Student: The target is a nucleotidyltransferase domain-containing protein from Alphaproteobacteria: MKLSLDHLPAGKRRELEFVVETLRAAFARAIAHRTMPRFRNGKLLKIILFGSYARGDWVEDPFGRYFSDFDILVVVNHEDLTNVPEFWIKAEEALVEALASGQHLRTPVSVIHHDLDDVNEQLTLGRYFFTDIVRDGVVLFEEPGNPLAEPKPLSAAQALQESRDYFEEWFASAVGFLDTAKYAADQGSSIS

The starting design is a 64-residue minibinder: MKLPDLSKNELNFLRYPLKKPVTRYLAAVIESDDGDPDAVAAVIELFRAISREFARAWEEAERR

In silico complex, binder last:
Amino acid sequence: MKLSLDHLPAGKRRELEFVVETLRAAFARAIAHRTMPRFRNGKLLKIILFGSYARGDWVEDPFGRYFSDFDILVVVNHEDLTNVPEFWIKAEEALVEALASGQHLRTPVSVIHHDLDDVNEQLTLGRYFFTDIVRDGVVLFEEPGNPLAEPKPLSAAQALQESRDYFEEWFASAVGFLDTAKYAADQGSSIS
Amino acid sequence: MKLPDLSKNELNFLRYPLKKPVTRYLAAVIESDDGDPDAVAAVIELFRAISREFARAWEEAERR
């Protein structure tokens, strides 16, 4: 991860500072007073910007109704700390409310949570999602002493095969959810 | 709306791509010429409904 934030307008850098502070504060509150060791010793290890804002090819197109988002990877020190309802829902609500009000945030934010061991396992397997983050990502926050694994180098053919394997794994889950979302829309639910 | 029986790792991976378009659409609704408060509220409720379903699915995965 080598990109600085210098390619971003100052306003976007201020918005990212707000995102980082929101995530860190919400996590700190969620683990305060926890007694189980895995929660009491829970740490937010990394917050990494990836995607178009990290690469520099973002789009803000009100006429085409398309707005790139901040893509954020949160890395924690234990898999149970990836439970969004327990540890991250207040951060998600704060970010949605900040966007809706225009206070501190004009850019939509999408956050994915993983523990460090899972991220490092995916990197050693050469999984393209995490390999792309290491290539193009910008560290917004980092607890020292928690290095990422070296990505497994893949040929173009191996990278294609890994992308197909990842897609097939994910596709079955997505098909199941799309069927559920279609059912909800048929019952008069809002946009899904 | 009901997610299928998924593992915790699958739920974490699926949550991100599923919620991402909703947050983008919220930005589009806010920035449109009419910026209708009822439309904004509806998209926020959709976001929260998705969050509730992932919470249910996560609890089910915990029981397994």

Where do they meet?

Tutor: The binder's first helix runs past the target's aromatic Phe129 and Trp170, acidic Asp69 and Asp71, and a loop bearing Tyr66 and Phe67. Its second helix lies against target Pro85 and Val96, and its N-terminus reaches target Phe177. All structures here are modeled, so every effect on binding is a prediction.

Student: What do Leu3 to Phe and Arg48 to Lys do in the binder?

Tutor: Predicted binding is far weaker, so the starting design remains the incumbent, our best so far. Leu3 rests against target Phe177, whereas phenylalanine only grazes Gly176. Lysine keeps Arg48's charge but loses its salt bridge to target Glu97. Either loss could matter.

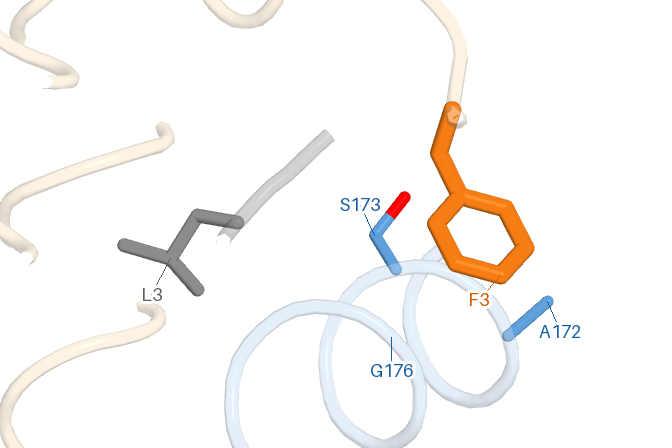
Leu3 to Phe near target Ser173 and Gly176, with the old binder overlaid on the new pose (old side chain gray, new orange, target blue). Each close-up shows one of several predicted models, with close polar atoms joined by dashes; the description keeps to bonds found in a majority of the models.

Student: What about Pro17 to Phe with Val40 to Ile?

Tutor: Predicted affinity increases, and this design becomes the incumbent. Position 17 trades contact with target Trp170 for Phe129, while position 40 still just brushes target Ala100. Replacing a helix-straining proline with a ring suited to aromatic neighbors is a plausible cause, though neither substitution is tested alone.

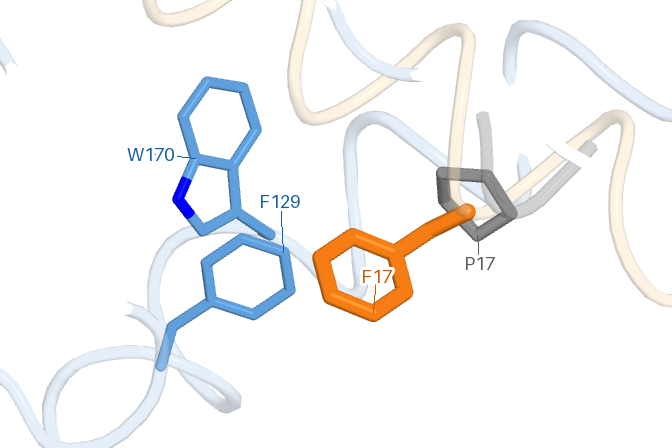
Pro17 to Phe beside target Phe129 and Trp170.

Student: And Thr23 to Asn, Glu31 to Leu and Glu53 to Lys?

Tutor: Together they are predicted to be very harmful. In the incumbent, Glu31 pairs with target Arg106, Glu53 lies against target Phe177 and Thr180, and Thr23 makes little contact. The new design cannot be placed reliably, so the cause stays unclear.

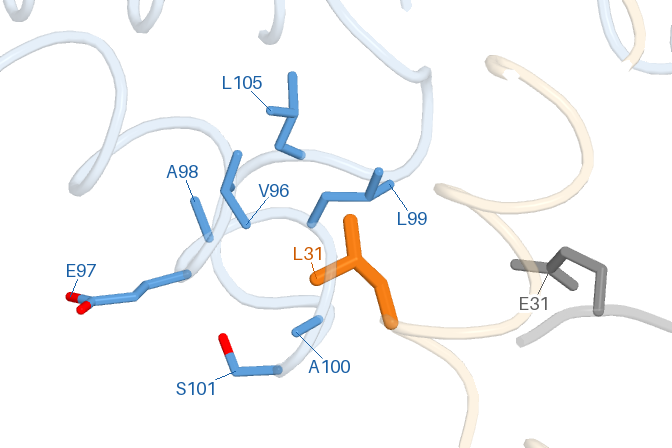
Glu31 to Leu, overlaid on the earlier pose, with target Leu99, Ala100 and Leu105.

Student: How about Met1 to Leu, Tyr16 to His and Arg24 to Ser?

Tutor: Predicted affinity decreases sharply. Histidine lacks Tyr16's hydrogen bond to target Asp71 and its contacts with target Phe50 and Phe129. Serine gives up Arg24's hold on target Tyr66 and Asp69, and Leu1 finds no stable partner. The smaller side chains at 16 and 24 probably cannot reach far enough.

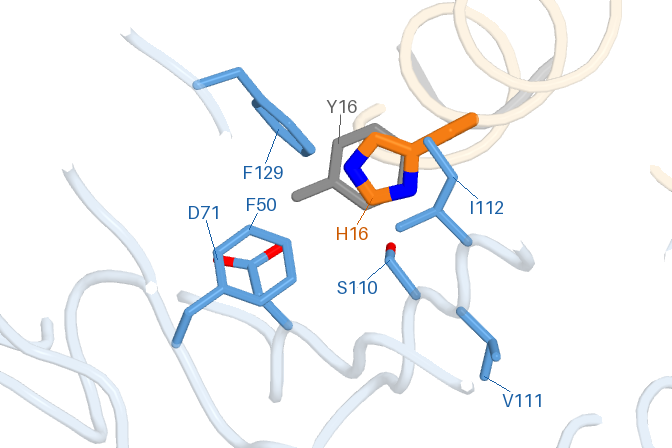
Tyr16 to His among target Phe50, Asp71, Ile112 and Phe129.

Student: What happens with Leu14 to Val and Glu59 to Tyr?

Tutor: The pair is predicted to be harmless, but the incumbent stays. Valine keeps leucine's contacts with target Trp170 and Ala174, dropping Ser173. Position 59 has no lasting contact either way.

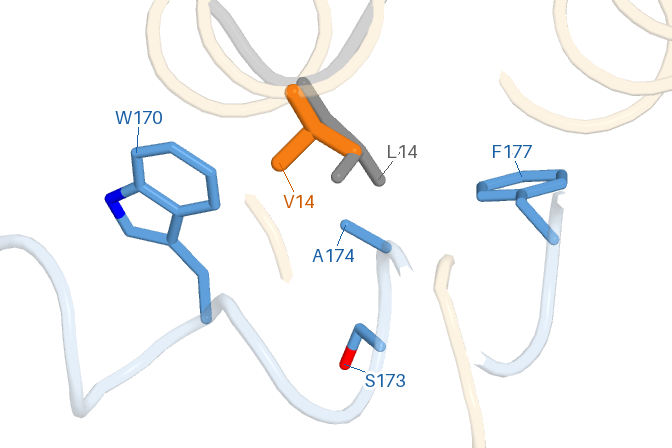
Leu14 to Val near target Trp170, Ser173 and Ala174.

Student: And Arg15 to Lys, Glu31 to Gln and Asp36 to Ser?

Tutor: Predicted binding is weaker. Lys15 preserves the salt bridge to target Glu92, and position 36 stays off the interface. Gln31 still touches target Phe67 but, being neutral, loses the salt bridge to Arg106, which may contribute.

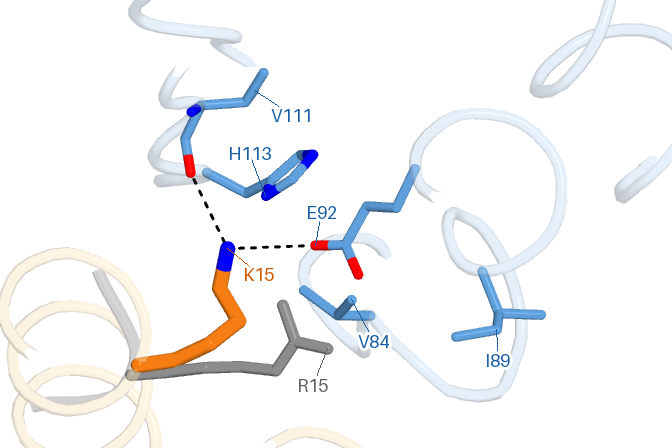
Arg15 to Lys with target Val84, Glu92 and Val111.

Student: What of Leu18 to Ala, Glu31 to Asn and Phe47 to Tyr?

Tutor: This set is predicted to be helpful, and all three carry forward in a new incumbent. Asn31 replaces the salt bridge with a hydrogen bond to target Arg106's backbone, suggesting that charge is dispensable there. Ala18 keeps only target Phe177, and Tyr47 only target Val96. Elsewhere, binder Arg24 gains a salt bridge to target Asp69. No single substitution can take the credit.

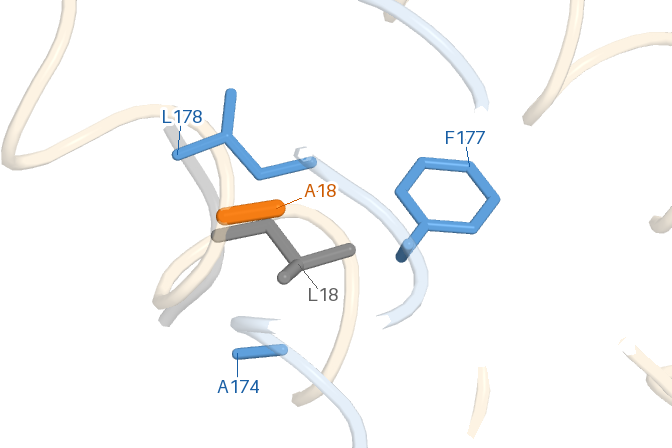
Leu18 to Ala beside target Ala174, Phe177 and Leu178.

Student: How do Ala28 to Gly and Ile50 to Val compare?

Tutor: Predicted affinity is about the same, so neither is kept. Glycine loosens contact with target Arg65 and Phe67, while valine loses target Leu178 but retains Phe177 and Ala181. Some trimming seems tolerable here.

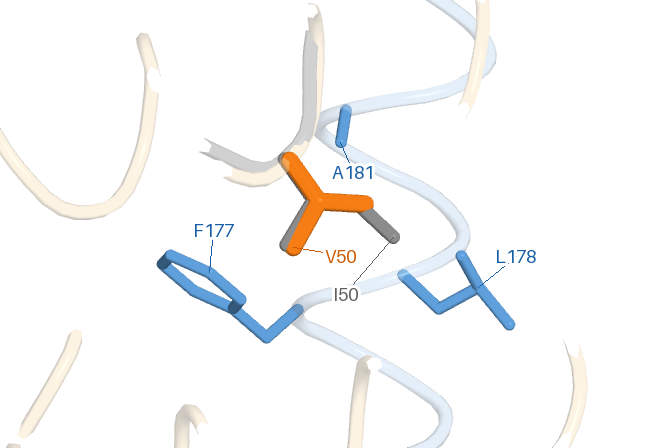
Ile50 to Val near target Phe177, Leu178 and Ala181.

Student: And Arg15 to Tyr, Ala18 to Leu and Asn31 to Val?

Tutor: Predicted affinity decreases. Tyr15 offers target Glu92 a hydrogen bond in place of a salt bridge, and the restored Leu18 makes no consistent contact. Val31, being nonpolar, loses the hydrogen bond to target Arg106. The altered polar pairings may be responsible.

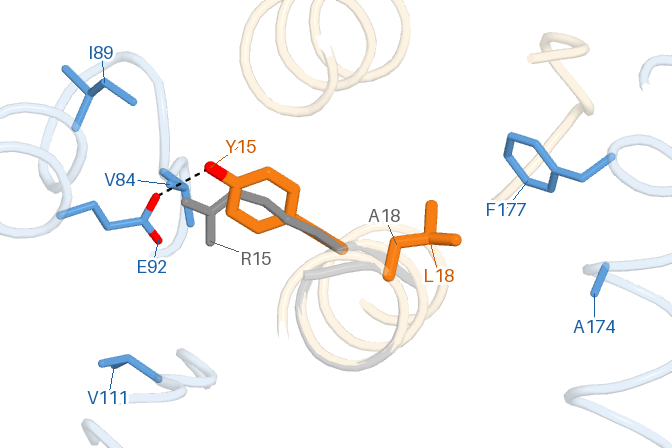
Arg15 to Tyr and Ala18 to Leu with target Val84, Glu92 and Phe177.

Student: What about Leu14 to Thr with Glu62 to Asp?

Tutor: Predicted binding is essentially unchanged, and the incumbent stands. Threonine meets target Ser173, Ala174 and Phe177 just as leucine does. Binder position 62 gives up only a glancing contact with target Asn83.

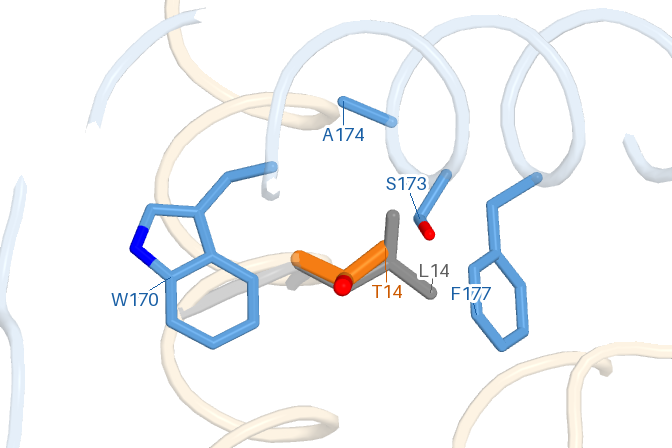
Leu14 to Thr beside target Ser173, Ala174 and Phe177.

Student: What follows from Phe13 to Val, Tyr16 to Ile and Tyr47 to Lys?

Tutor: Predicted binding is much weaker, with no dependable model of the complex. In the incumbent, Phe13 and Tyr16 nestle around target Ile112 and Phe129, and Tyr47 covers target Val96. Smaller branched side chains and a charged lysine probably replace those rings poorly, but their effects cannot be separated.

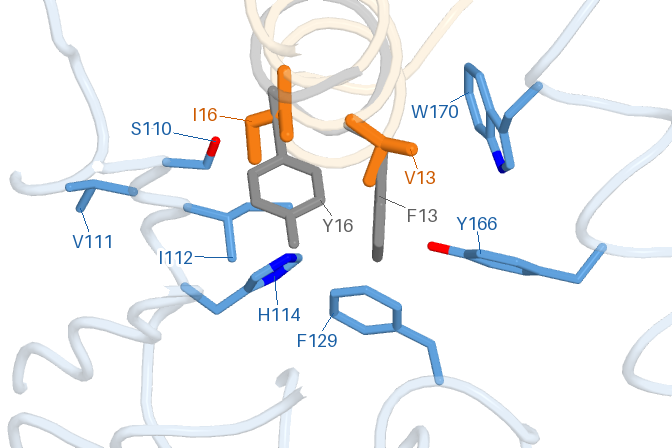
Tyr16 to Ile and Phe13 to Val, overlaid on the earlier pose, with target Ile112, Phe129 and Trp170.

Student: And Phe17 to Arg with Arg24 to Met?

Tutor: They are predicted to be harmless, though not adopted. Arg17 loses the ring's contacts with target Tyr166 and Trp170. Met24 forfeits a hydrogen bond and a salt bridge but lies along target Tyr66, Asp69 and Pro108. The contacts don't explain why these losses cost so little.

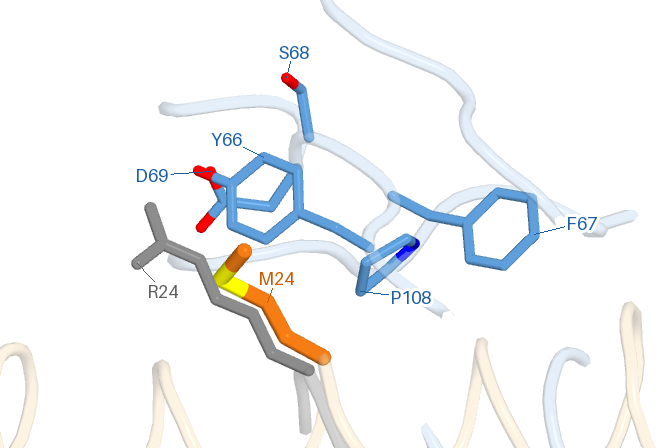
Arg24 to Met near target Tyr66, Asp69 and Pro108.

Student: How about Tyr16 to Phe and Thr23 to Arg?

Tutor: The combination is predicted to be harmful. Phe16 keeps the ring's neighbors but has no hydroxyl to bond with target Asp71. Arg23 adds a salt bridge to target Asp69 and hydrogen bonds to Val109 and Ser110. The missing hydroxyl may outweigh these gains, or the bulky arginine may shift the helix, since binder Asn9 and Asn12 also lose hydrogen bonds.

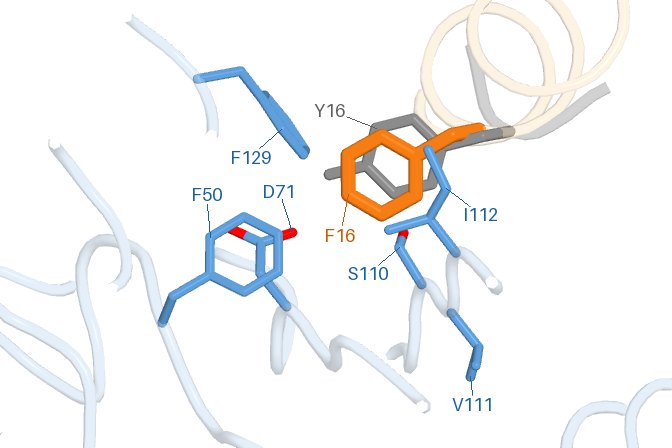
Tyr16 to Phe among target Phe50, Asp71 and Phe129.

Student: What do Tyr25 to Glu, Ile40 to Glu and Ile44 to Leu do?

Tutor: Predicted affinity decreases. Glu25 gains a salt bridge to target Arg65, but Leu44 only skims target Val96 and Ala100, where isoleucine sits snugly. Glu40 also puts a charge near that nonpolar patch, which may suit it poorly.

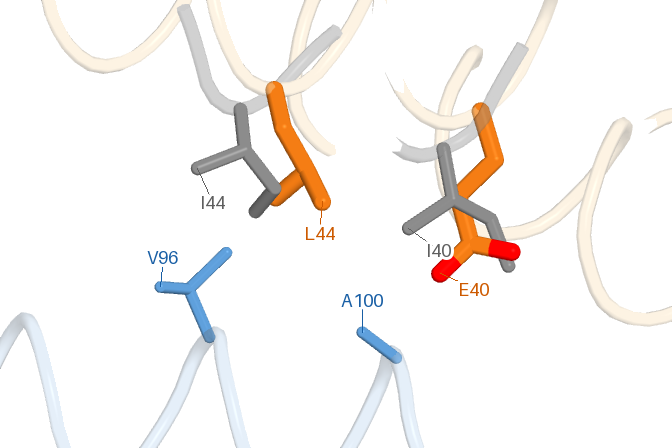
Ile44 to Leu and Ile40 to Glu beside target Val96 and Ala100.

Student: And Thr23 to Val with Ala55 to Ser?

Tutor: Predicted binding holds about level, leaving the incumbent in place. Valine settles against target Pro108, which threonine only brushes, and serine keeps alanine's contact with target Pro85. Both are close in size to what they replace.

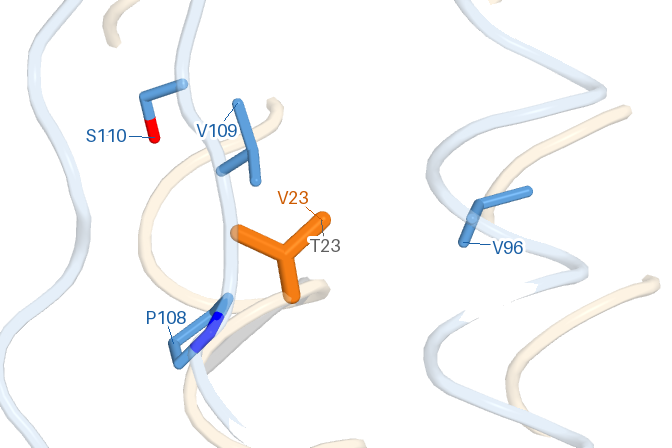
Thr23 to Val near target Pro108, Val109 and Ser110.

Student: Which design is best overall?

Tutor: The one combining Pro17 to Phe, Leu18 to Ala, Glu31 to Asn, Val40 to Ile and Phe47 to Tyr. Its interface is modeled with confidence, and its predicted binding is far stronger than the starting design's: MKLPDLSKNELNFLRYFAKKPVTRYLAAVINSDDGDPDAIAAVIELYRAISREFARAWEEAERR

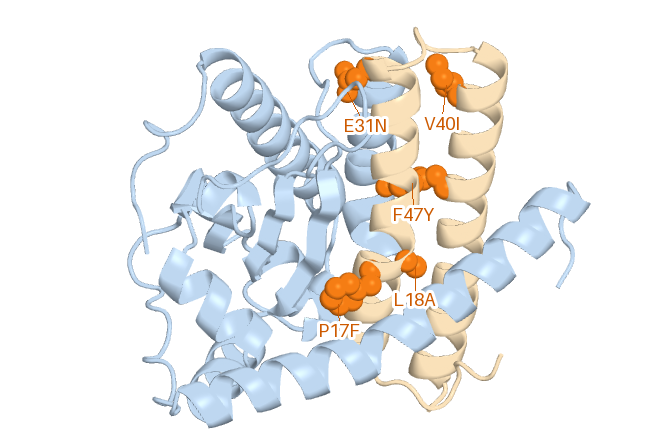
The final complex, with the target pale blue, the binder pale orange and the substituted side chains as orange spheres.

Student: What does this target want from a binder?

Tutor: Since the substitutions come in groups, each preference is an inference. The predictions favor large aromatics at binder positions 13 and 16, particularly a tyrosine at 16 that reaches target Asp71. They also favor positive side chains facing target Glu92 and Glu97, as Arg15 and Arg48 do, a polar residue at 31 that engages target Arg106, and nonpolar cover from Leu3 on target Phe177 and Ile44 on target Val96.

Binder positions 14, 23, 28, 50 and 55 accept modest changes, and 17 takes arginine alongside Met24, so removing proline may matter more than adding a ring. The predictions argue against shrinking the aromatics at 13 and 16, putting charge beside target Val96 and Ala100, or assuming that a new salt bridge makes up for a contact lost elsewhere.